The binder, a nanobody, covered a surface of an archaeal thioredoxin family protein made up of an exposed strand, the loops around it and parts of the flanking helices. The structures and outcomes described here were computed, not measured.

Target sequence: MKDIKIKVVGPQNPCKRCKATKSVVEEAVHQHFTSAQQEHITITHVDVSAPETIEAYGLLDTPAVVINDTIVSEGEIPKTDYIKRKLLEFHE

Starting binder: QVQLVESGGGSAQPGGSLRLSCAVSGSVSNIYRMGWFRQAPGKQRELVARIRARDGEINYADSVKGRFTISRDNGWNTVYLQSNSLKPEDSAVYYCNVLERIEDYGGIENYWGQGTQVTVSS

Co-folded model of the target and the binder:
């Protein structure tokens, strides 16, 4: 299984919407992947204003979700089912 | 079926200019952003410039500010990158990118061109 790196992008001190987005991502991962598969999946909070984030993506509208350098959500809290579908695209 | 076709790449001397174009065919119902990314061999893909459709806000990479200008036509069928004062470090494959907002899911669909090579001699 390929490594999947999920970044939840928001302010350094996450707001409610950023925390909710991270919960959505965690739920999608935990519901649909085995414990062994989850060892290949990382979920991190990333500061939207960090220089490396801006260099890669520009100033993102928050909350945002980036999976393996692909922006899959920006400026809205995504639905769990949508994140699951995007994760399966990257896994396969 | 959405297709993005880049043109205008090629070779340039340092200090030269190239104008990149990206033609968008097919239907994109809810454009969120359009822009340009680039990737040099052995490097991570990076933003060059992008426009948010809602309000026209433009973001440039620091490395291209004052040298590159992004623009688009009135219908969002074509996005352009005017690349002036080119440097060897601008050598990369340049990709057009369109982000479509997916209603009711909070998601973004990505469309990418196949890329066009820009080579600036050292």

Numbering is sequential along each chain, not by an antibody scheme, and residues are the binder's unless marked as the target's. The binder's CDR3 loop paired with the strand at target Val72, while arginines from CDR1 and CDR2 faced target Asp61 and Glu74.

## Arg50 to Phe

Arg50, in CDR2, hydrogen-bonded to the backbone of target Tyr57 and formed a salt bridge with target Glu74. With Phe there, the modelled complex seemed more loosely bound, and the starting design was kept. The ring only grazed target Tyr57, Gly58 and Leu59, and Arg33 also lost its salt bridges. Lost charge pairing probably explained the decline.

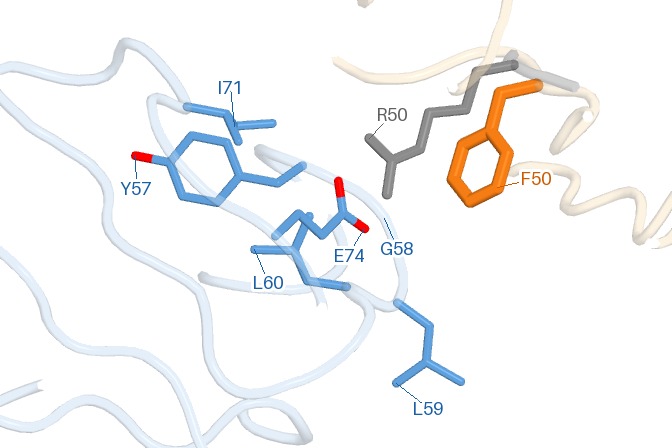
Arg50 to Phe near target Tyr57 and Glu74, with the old side chain gray, the new one orange and target residues blue. In every panel, a dashed line is a polar contact in that particular model; the text counts only contacts that most of the models share.

## Asp104 to Glu

Asp104, in CDR3, only brushed target Lys79. Following the edit, the binder was predicted to bind more strongly, and Glu104 was carried forward. Its own contact stayed marginal and did not explain the gain, although a new hydrogen bond from Glu109 to target Tyr82 may have helped.

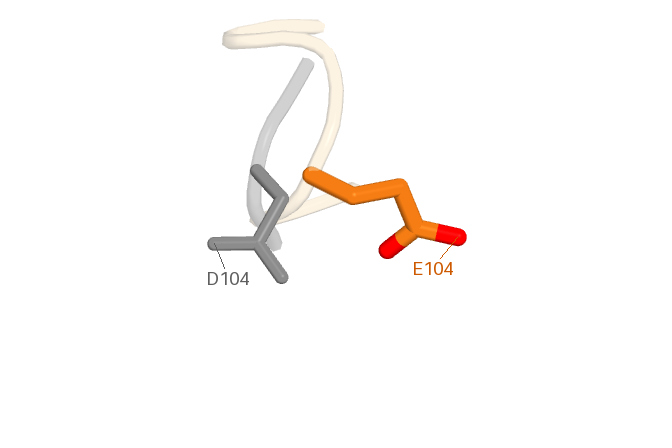
Asp104 to Glu, with no target residue near enough to draw.

## Arg33 to Lys, Gly106 to Arg

Arg33, in CDR1, formed salt bridges with target Asp61 and Glu74, while the Gly106 backbone, in CDR3, hydrogen-bonded to target Ser73. This mutant was computed as likely tighter than the best design so far, and both edits were kept.

Lys33 preserved the bridges. Arg106 lay against target Glu76 and Lys79, despite the latter's like charge, and bonded to the backbone of target Ile77. That added reach may have helped, though the edits were not separated. Meanwhile, Arg50 lost its bridge to target Glu74.

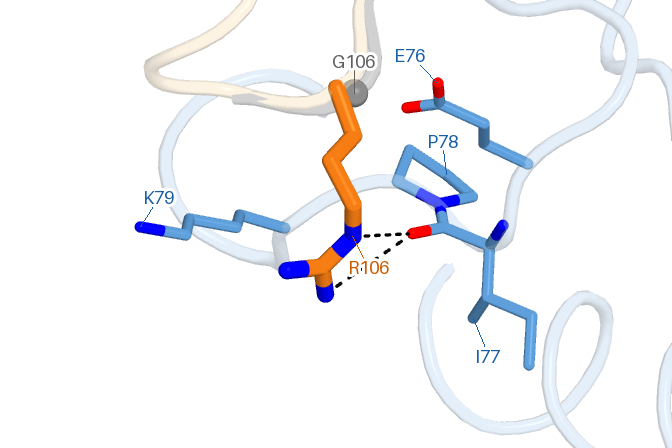
Gly106 to Arg beside target Glu76, Ile77, Pro78 and Lys79.

## Asn59 to Asp, Leu99 to Met, Glu103 to Pro

Asn59, in CDR2, bonded to the backbone of target Leu59. In CDR3, Leu99 skimmed target Ile71 and Glu74, and Glu103 sat near target Glu76. Binding was expected to be stronger for this mutant, which became the best design so far.

Asp59 kept the bond, Met99 settled against target Ile71, and Pro103 made no lasting contact. Better hydrophobic packing and less charge repulsion were both plausible contributors. Tyr32 switched its hydrogen bond from target Asp61 to target Glu74, and Lys33 lost its bridge to target Asp61.

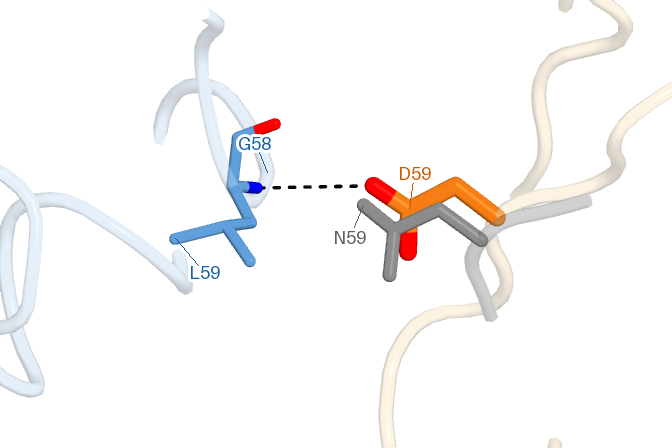
Asn59 to Asp beside target Gly58 and Leu59.

## Asp59 to Glu, Arg106 to Gln

Asp59 bonded to the backbone of target Leu59, and Arg106 contacted target Glu76, Ile77 and Lys79. The edits seemed to leave predicted complex formation about unchanged and were not adopted. Gln106 retained only the packing against target Glu76, while Glu59 kept its bond and added contact with target Gly58, perhaps compensating.

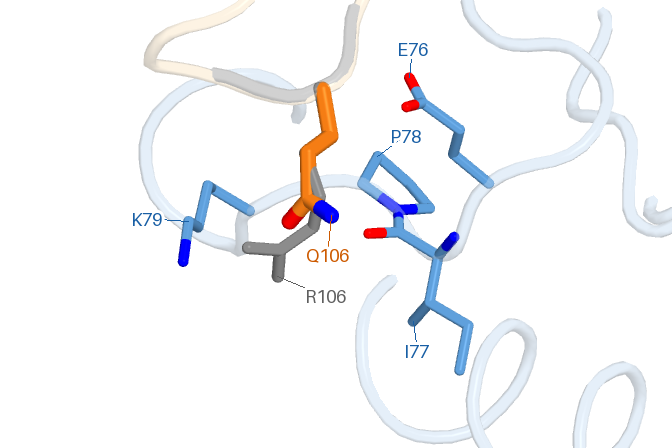
Arg106 to Gln beside target Glu76, Ile77 and Lys79.

## Arg106 to Gly, Ile108 to Leu

Arg106 engaged the loop around target Ile77. Ile108, in CDR3, lay across target Val72, Ser73 and Glu74, its backbone bonding to target Val72 and Tyr82. The edits made the modelled binder far inferior to the best design so far and were dropped. Leu108 kept those contacts, but Gly106 traded the loop for a bond to target Ser73. Lost loop packing and a changed fit on the strand may both have mattered.

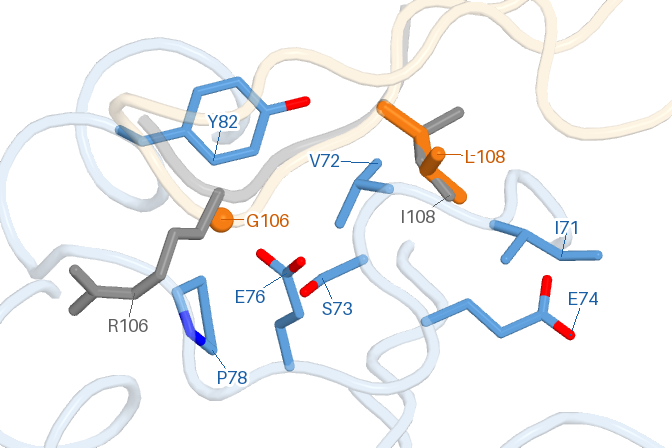
Ile108 to Leu and Arg106 to Gly near target Val72, Ser73, Glu76 and Tyr82.

## Arg52 to Ile, Ile108 to Phe

Arg52, in CDR2, formed a salt bridge with target Asp61, and Ile108 rested on the target strand. With these edits, the predicted complex seemed much more loosely bound, so neither was kept. Ile52 had no stable partner. Phe108 additionally reached target Ile71, but Asp59, Arg101 and Glu109 lost hydrogen bonds. The missing bridge, the bulky ring or both could have been responsible.

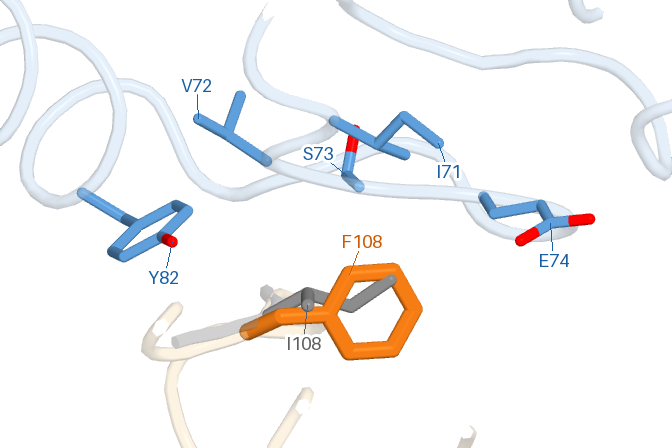
Ile108 to Phe against target Ile71 through Glu74 and Tyr82.

## Ile108 to Leu

Ile108, lying over target Val72 through Glu74, was now changed alone. Following this edit, the binder was predicted to bind more weakly, and Ile stayed. Leu made the same contacts, so they did not explain the loss; the strand may suit isoleucine's beta-branched shape better. The larger decline when Gly106 accompanied this edit suggested that Arg106 also contributed.

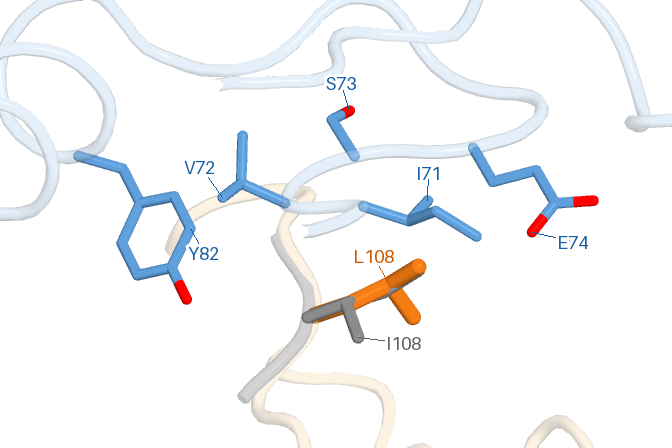
Ile108 to Leu against target Val72, Ser73, Glu74 and Tyr82.

## Tyr32 to Glu, Glu104 to Asp

Tyr32, in CDR1, leaned on and hydrogen-bonded to target Glu74, while the Glu104 backbone bonded to target Lys79. The mutant was computed as likely looser than the best design so far and was set aside. Asp104 kept the backbone bond, but Glu32 brought negative charge near target Asp61 and Glu74. Repulsion was a likely cost, as was reversing the earlier favorable edit at 104.

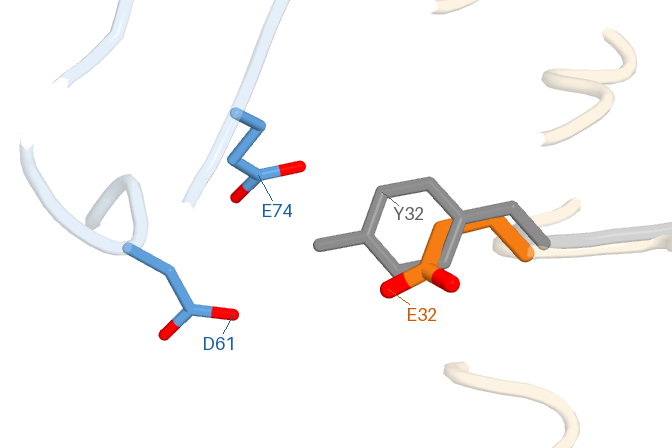
Tyr32 to Glu near target Asp61 and Glu74.

## Gly107 to Met, Glu109 to Met

In CDR3, Gly107 lightly touched target Val72, Ser73 and Tyr82. Glu109 hydrogen-bonded to target Tyr82 and formed a salt bridge with target Lys86. Binding was expected to be far weaker for this mutant, which was discarded. Met107 rested on target Tyr82, but Met109 found no consistent contact, and Tyr105 lost its hold on target Lys79 and Arg85. Lost polar bonds or crowding at 107 could explain this.

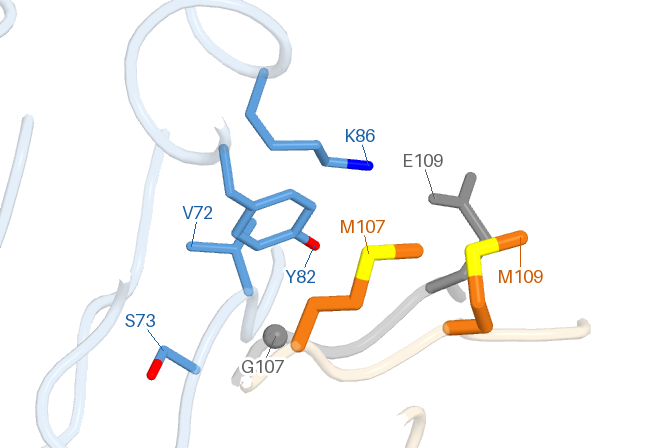
Gly107 to Met and Glu109 to Met near target Val72, Ser73, Tyr82 and Lys86.

## Ile102 to Val, Asn110 to Trp

In CDR3, Ile102 grazed target Tyr82, while Asn110 sat against target Thr70 and bonded to the backbone of target Ile71. The edits were predicted to strongly disfavor complex formation and were dropped. Val102 lost steady contact, and Trp110 kept the bond but shifted its packing to target Ile71. Framework residues Arg45 and Glu46 lost contacts, suggesting that the large ring disturbed how the binder sat.

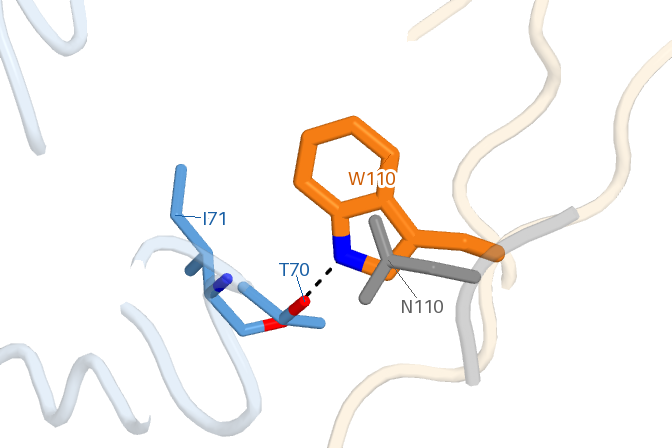
Asn110 to Trp beside target Thr70 and Ile71.

## Met99 to Arg, Ile108 to Thr

Met99 covered target Ile71, and Ile108 the strand residues after it. These edits made the modelled binder far inferior to the best design so far, and neither was retained. Arg99 added a salt bridge to target Glu74, and Thr108 replaced packing with hydrogen bonds to the strand's backbone. Polar groups must shed water to be buried, and the new bonds may not have repaid that cost.

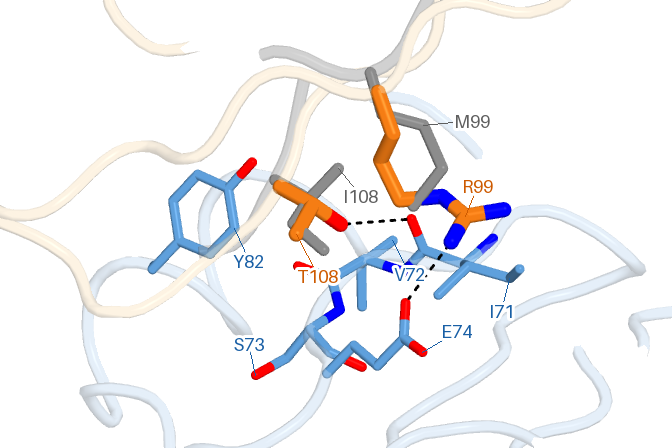
Ile108 to Thr and Met99 to Arg near target Ile71 through Glu74.

## Glu109 to Leu

Glu109 bonded to target Tyr82 and Lys86, though it lay near the like-charged target Glu89. With Leu there, the computed complex seemed much more loosely bound, so Glu stayed. Leu109 scarcely reached either partner. The hydrogen bond and salt bridge apparently far outweighed any repulsion.

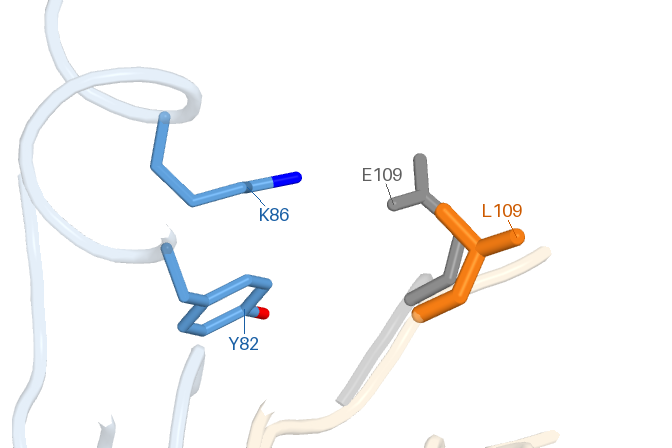
Glu109 to Leu beside target Tyr82 and Lys86.

## Asp59 to Asn, Arg106 to Gly, Ile108 to Leu

Asp59 bonded to target Leu59, Arg106 held the loop around target Ile77, and Ile108 covered the strand. Following these edits, the binder was predicted to bind far more weakly, and none was kept. Asn59 and Leu108 preserved their contacts, while Gly106 released the loop and Tyr105 lost contact with target Arg85. This echoed the earlier Gly106 and Leu108 mutant, suggesting that Asn59 offered no rescue.

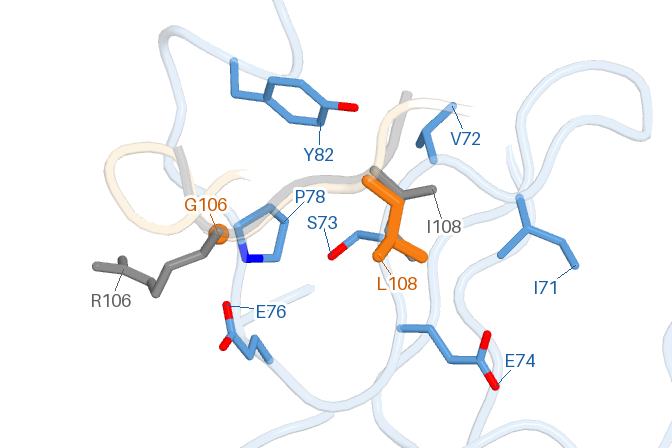
Ile108 to Leu and Arg106 to Gly near target Val72, Ser73, Glu76 and Pro78.

## Arg50 to Trp

By this stage, Arg50 bonded only to the backbone of target Tyr57. The mutant was computed as likely on par with the best design so far and was not adopted. Trp50 merely brushed target Tyr57. Arg50 may have become easier to replace after losing its salt bridge, although this mutant differed from the Phe50 one in both ring and background.

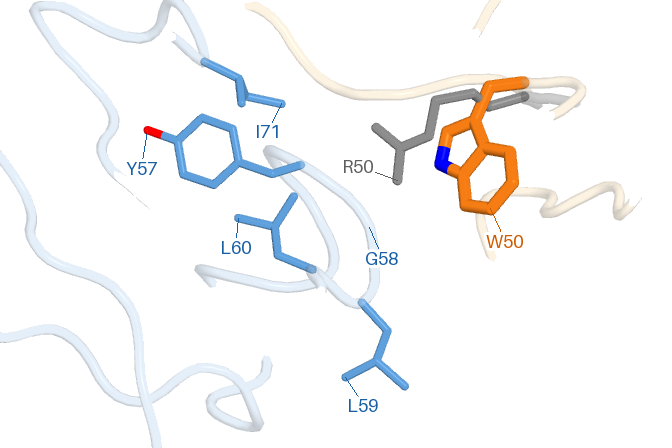
Arg50 to Trp near target Tyr57, Leu59 and Ile71.

## Asp59 to Pro, Tyr105 to Phe, Glu109 to Ala

Asp59 bonded to target Leu59, and Glu109 to target Tyr82 and Lys86. Tyr105, in CDR3, paired backbones with target Lys79 and lay against target Tyr82 and Arg85, hydrogen-bonding to the latter. Binding was expected to be far weaker, and the mutant was discarded. It could not be placed reliably on the target, so its contacts offered no explanation. Losing Glu109 was a plausible factor, given the Leu109 result.

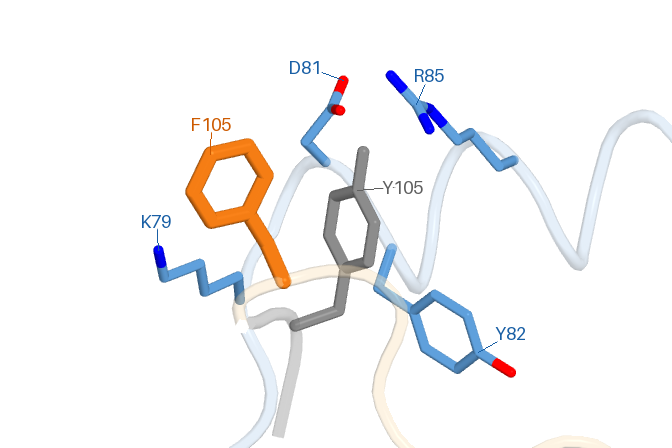
Tyr105 to Phe, overlaid on the earlier design's pose, near target Lys79, Asp81, Tyr82 and Arg85.

## Lys33 to Tyr, Asp59 to Gln, Arg106 to Lys

Lys33 paired with target Glu74, Asp59 bonded to target Leu59, and Arg106 held the loop around target Ile77. The edits seemed to leave predicted complex formation about unchanged and were not carried forward. Tyr33 only grazed target Glu74, but Arg50 regained its salt bridge there, possibly compensating. Gln59 kept its bond, Lys106 contacted target Ser73 and Glu76, and Arg52 lost its bridge to target Asp61.

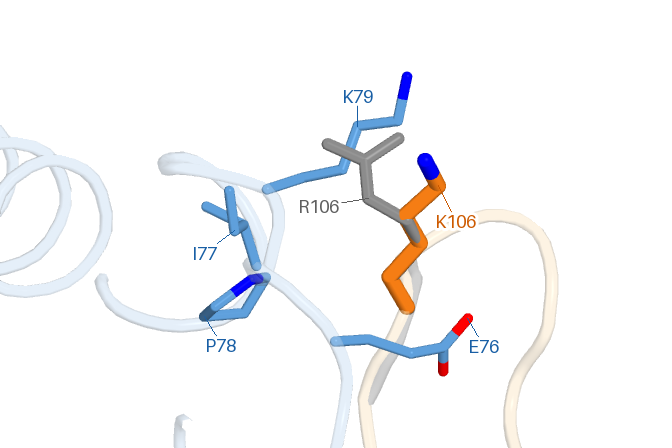
Arg106 to Lys beside target Glu76, Ile77 and Lys79.

## The overall best design

The best design came from the fourth mutant and was predicted to bind far better than the start. It carried Arg33 to Lys, Asn59 to Asp, Leu99 to Met, Glu103 to Pro, Asp104 to Glu and Gly106 to Arg.

Final binder: QVQLVESGGGSAQPGGSLRLSCAVSGSVSNIYKMGWFRQAPGKQRELVARIRARDGEIDYADSVKGRFTISRDNGWNTVYLQSNSLKPEDSAVYYCNVMERIPEYRGIENYWGQGTQVTVSS

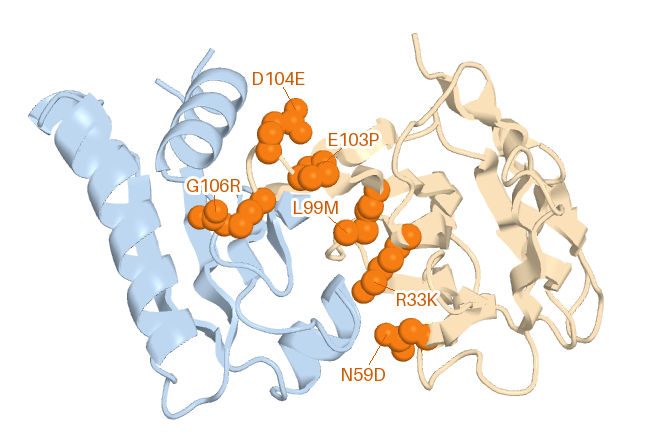
The whole final complex, with the target pale blue, the binder pale orange and side chains that differ from the start as orange spheres.

## What the target wanted

The predictions favored a CDR3 paired with the target strand, with Ile108 over target Val72 through Glu74 and an acidic Glu109 reaching target Tyr82 and Lys86. Single edits supported both choices, as well as Glu over Asp at 104. Combined edits pointed less directly to Met99 against target Ile71, a long side chain at 106 against target Glu76, and compact residues at 107 and 110.

Near target Asp61 and Glu74, the models favored basic or hydrogen-bonding partners, though the positive charge could apparently come from different positions. Position 59 kept its bond to the target backbone as Asn, Asp, Glu or Gln.

The predictions argued against making 109 nonpolar or replacing Ile108, even with Leu. Mutants with an acid at 32, Ile at 52, or added bulk or polarity along the strand also fared poorly, even when they gained new contacts.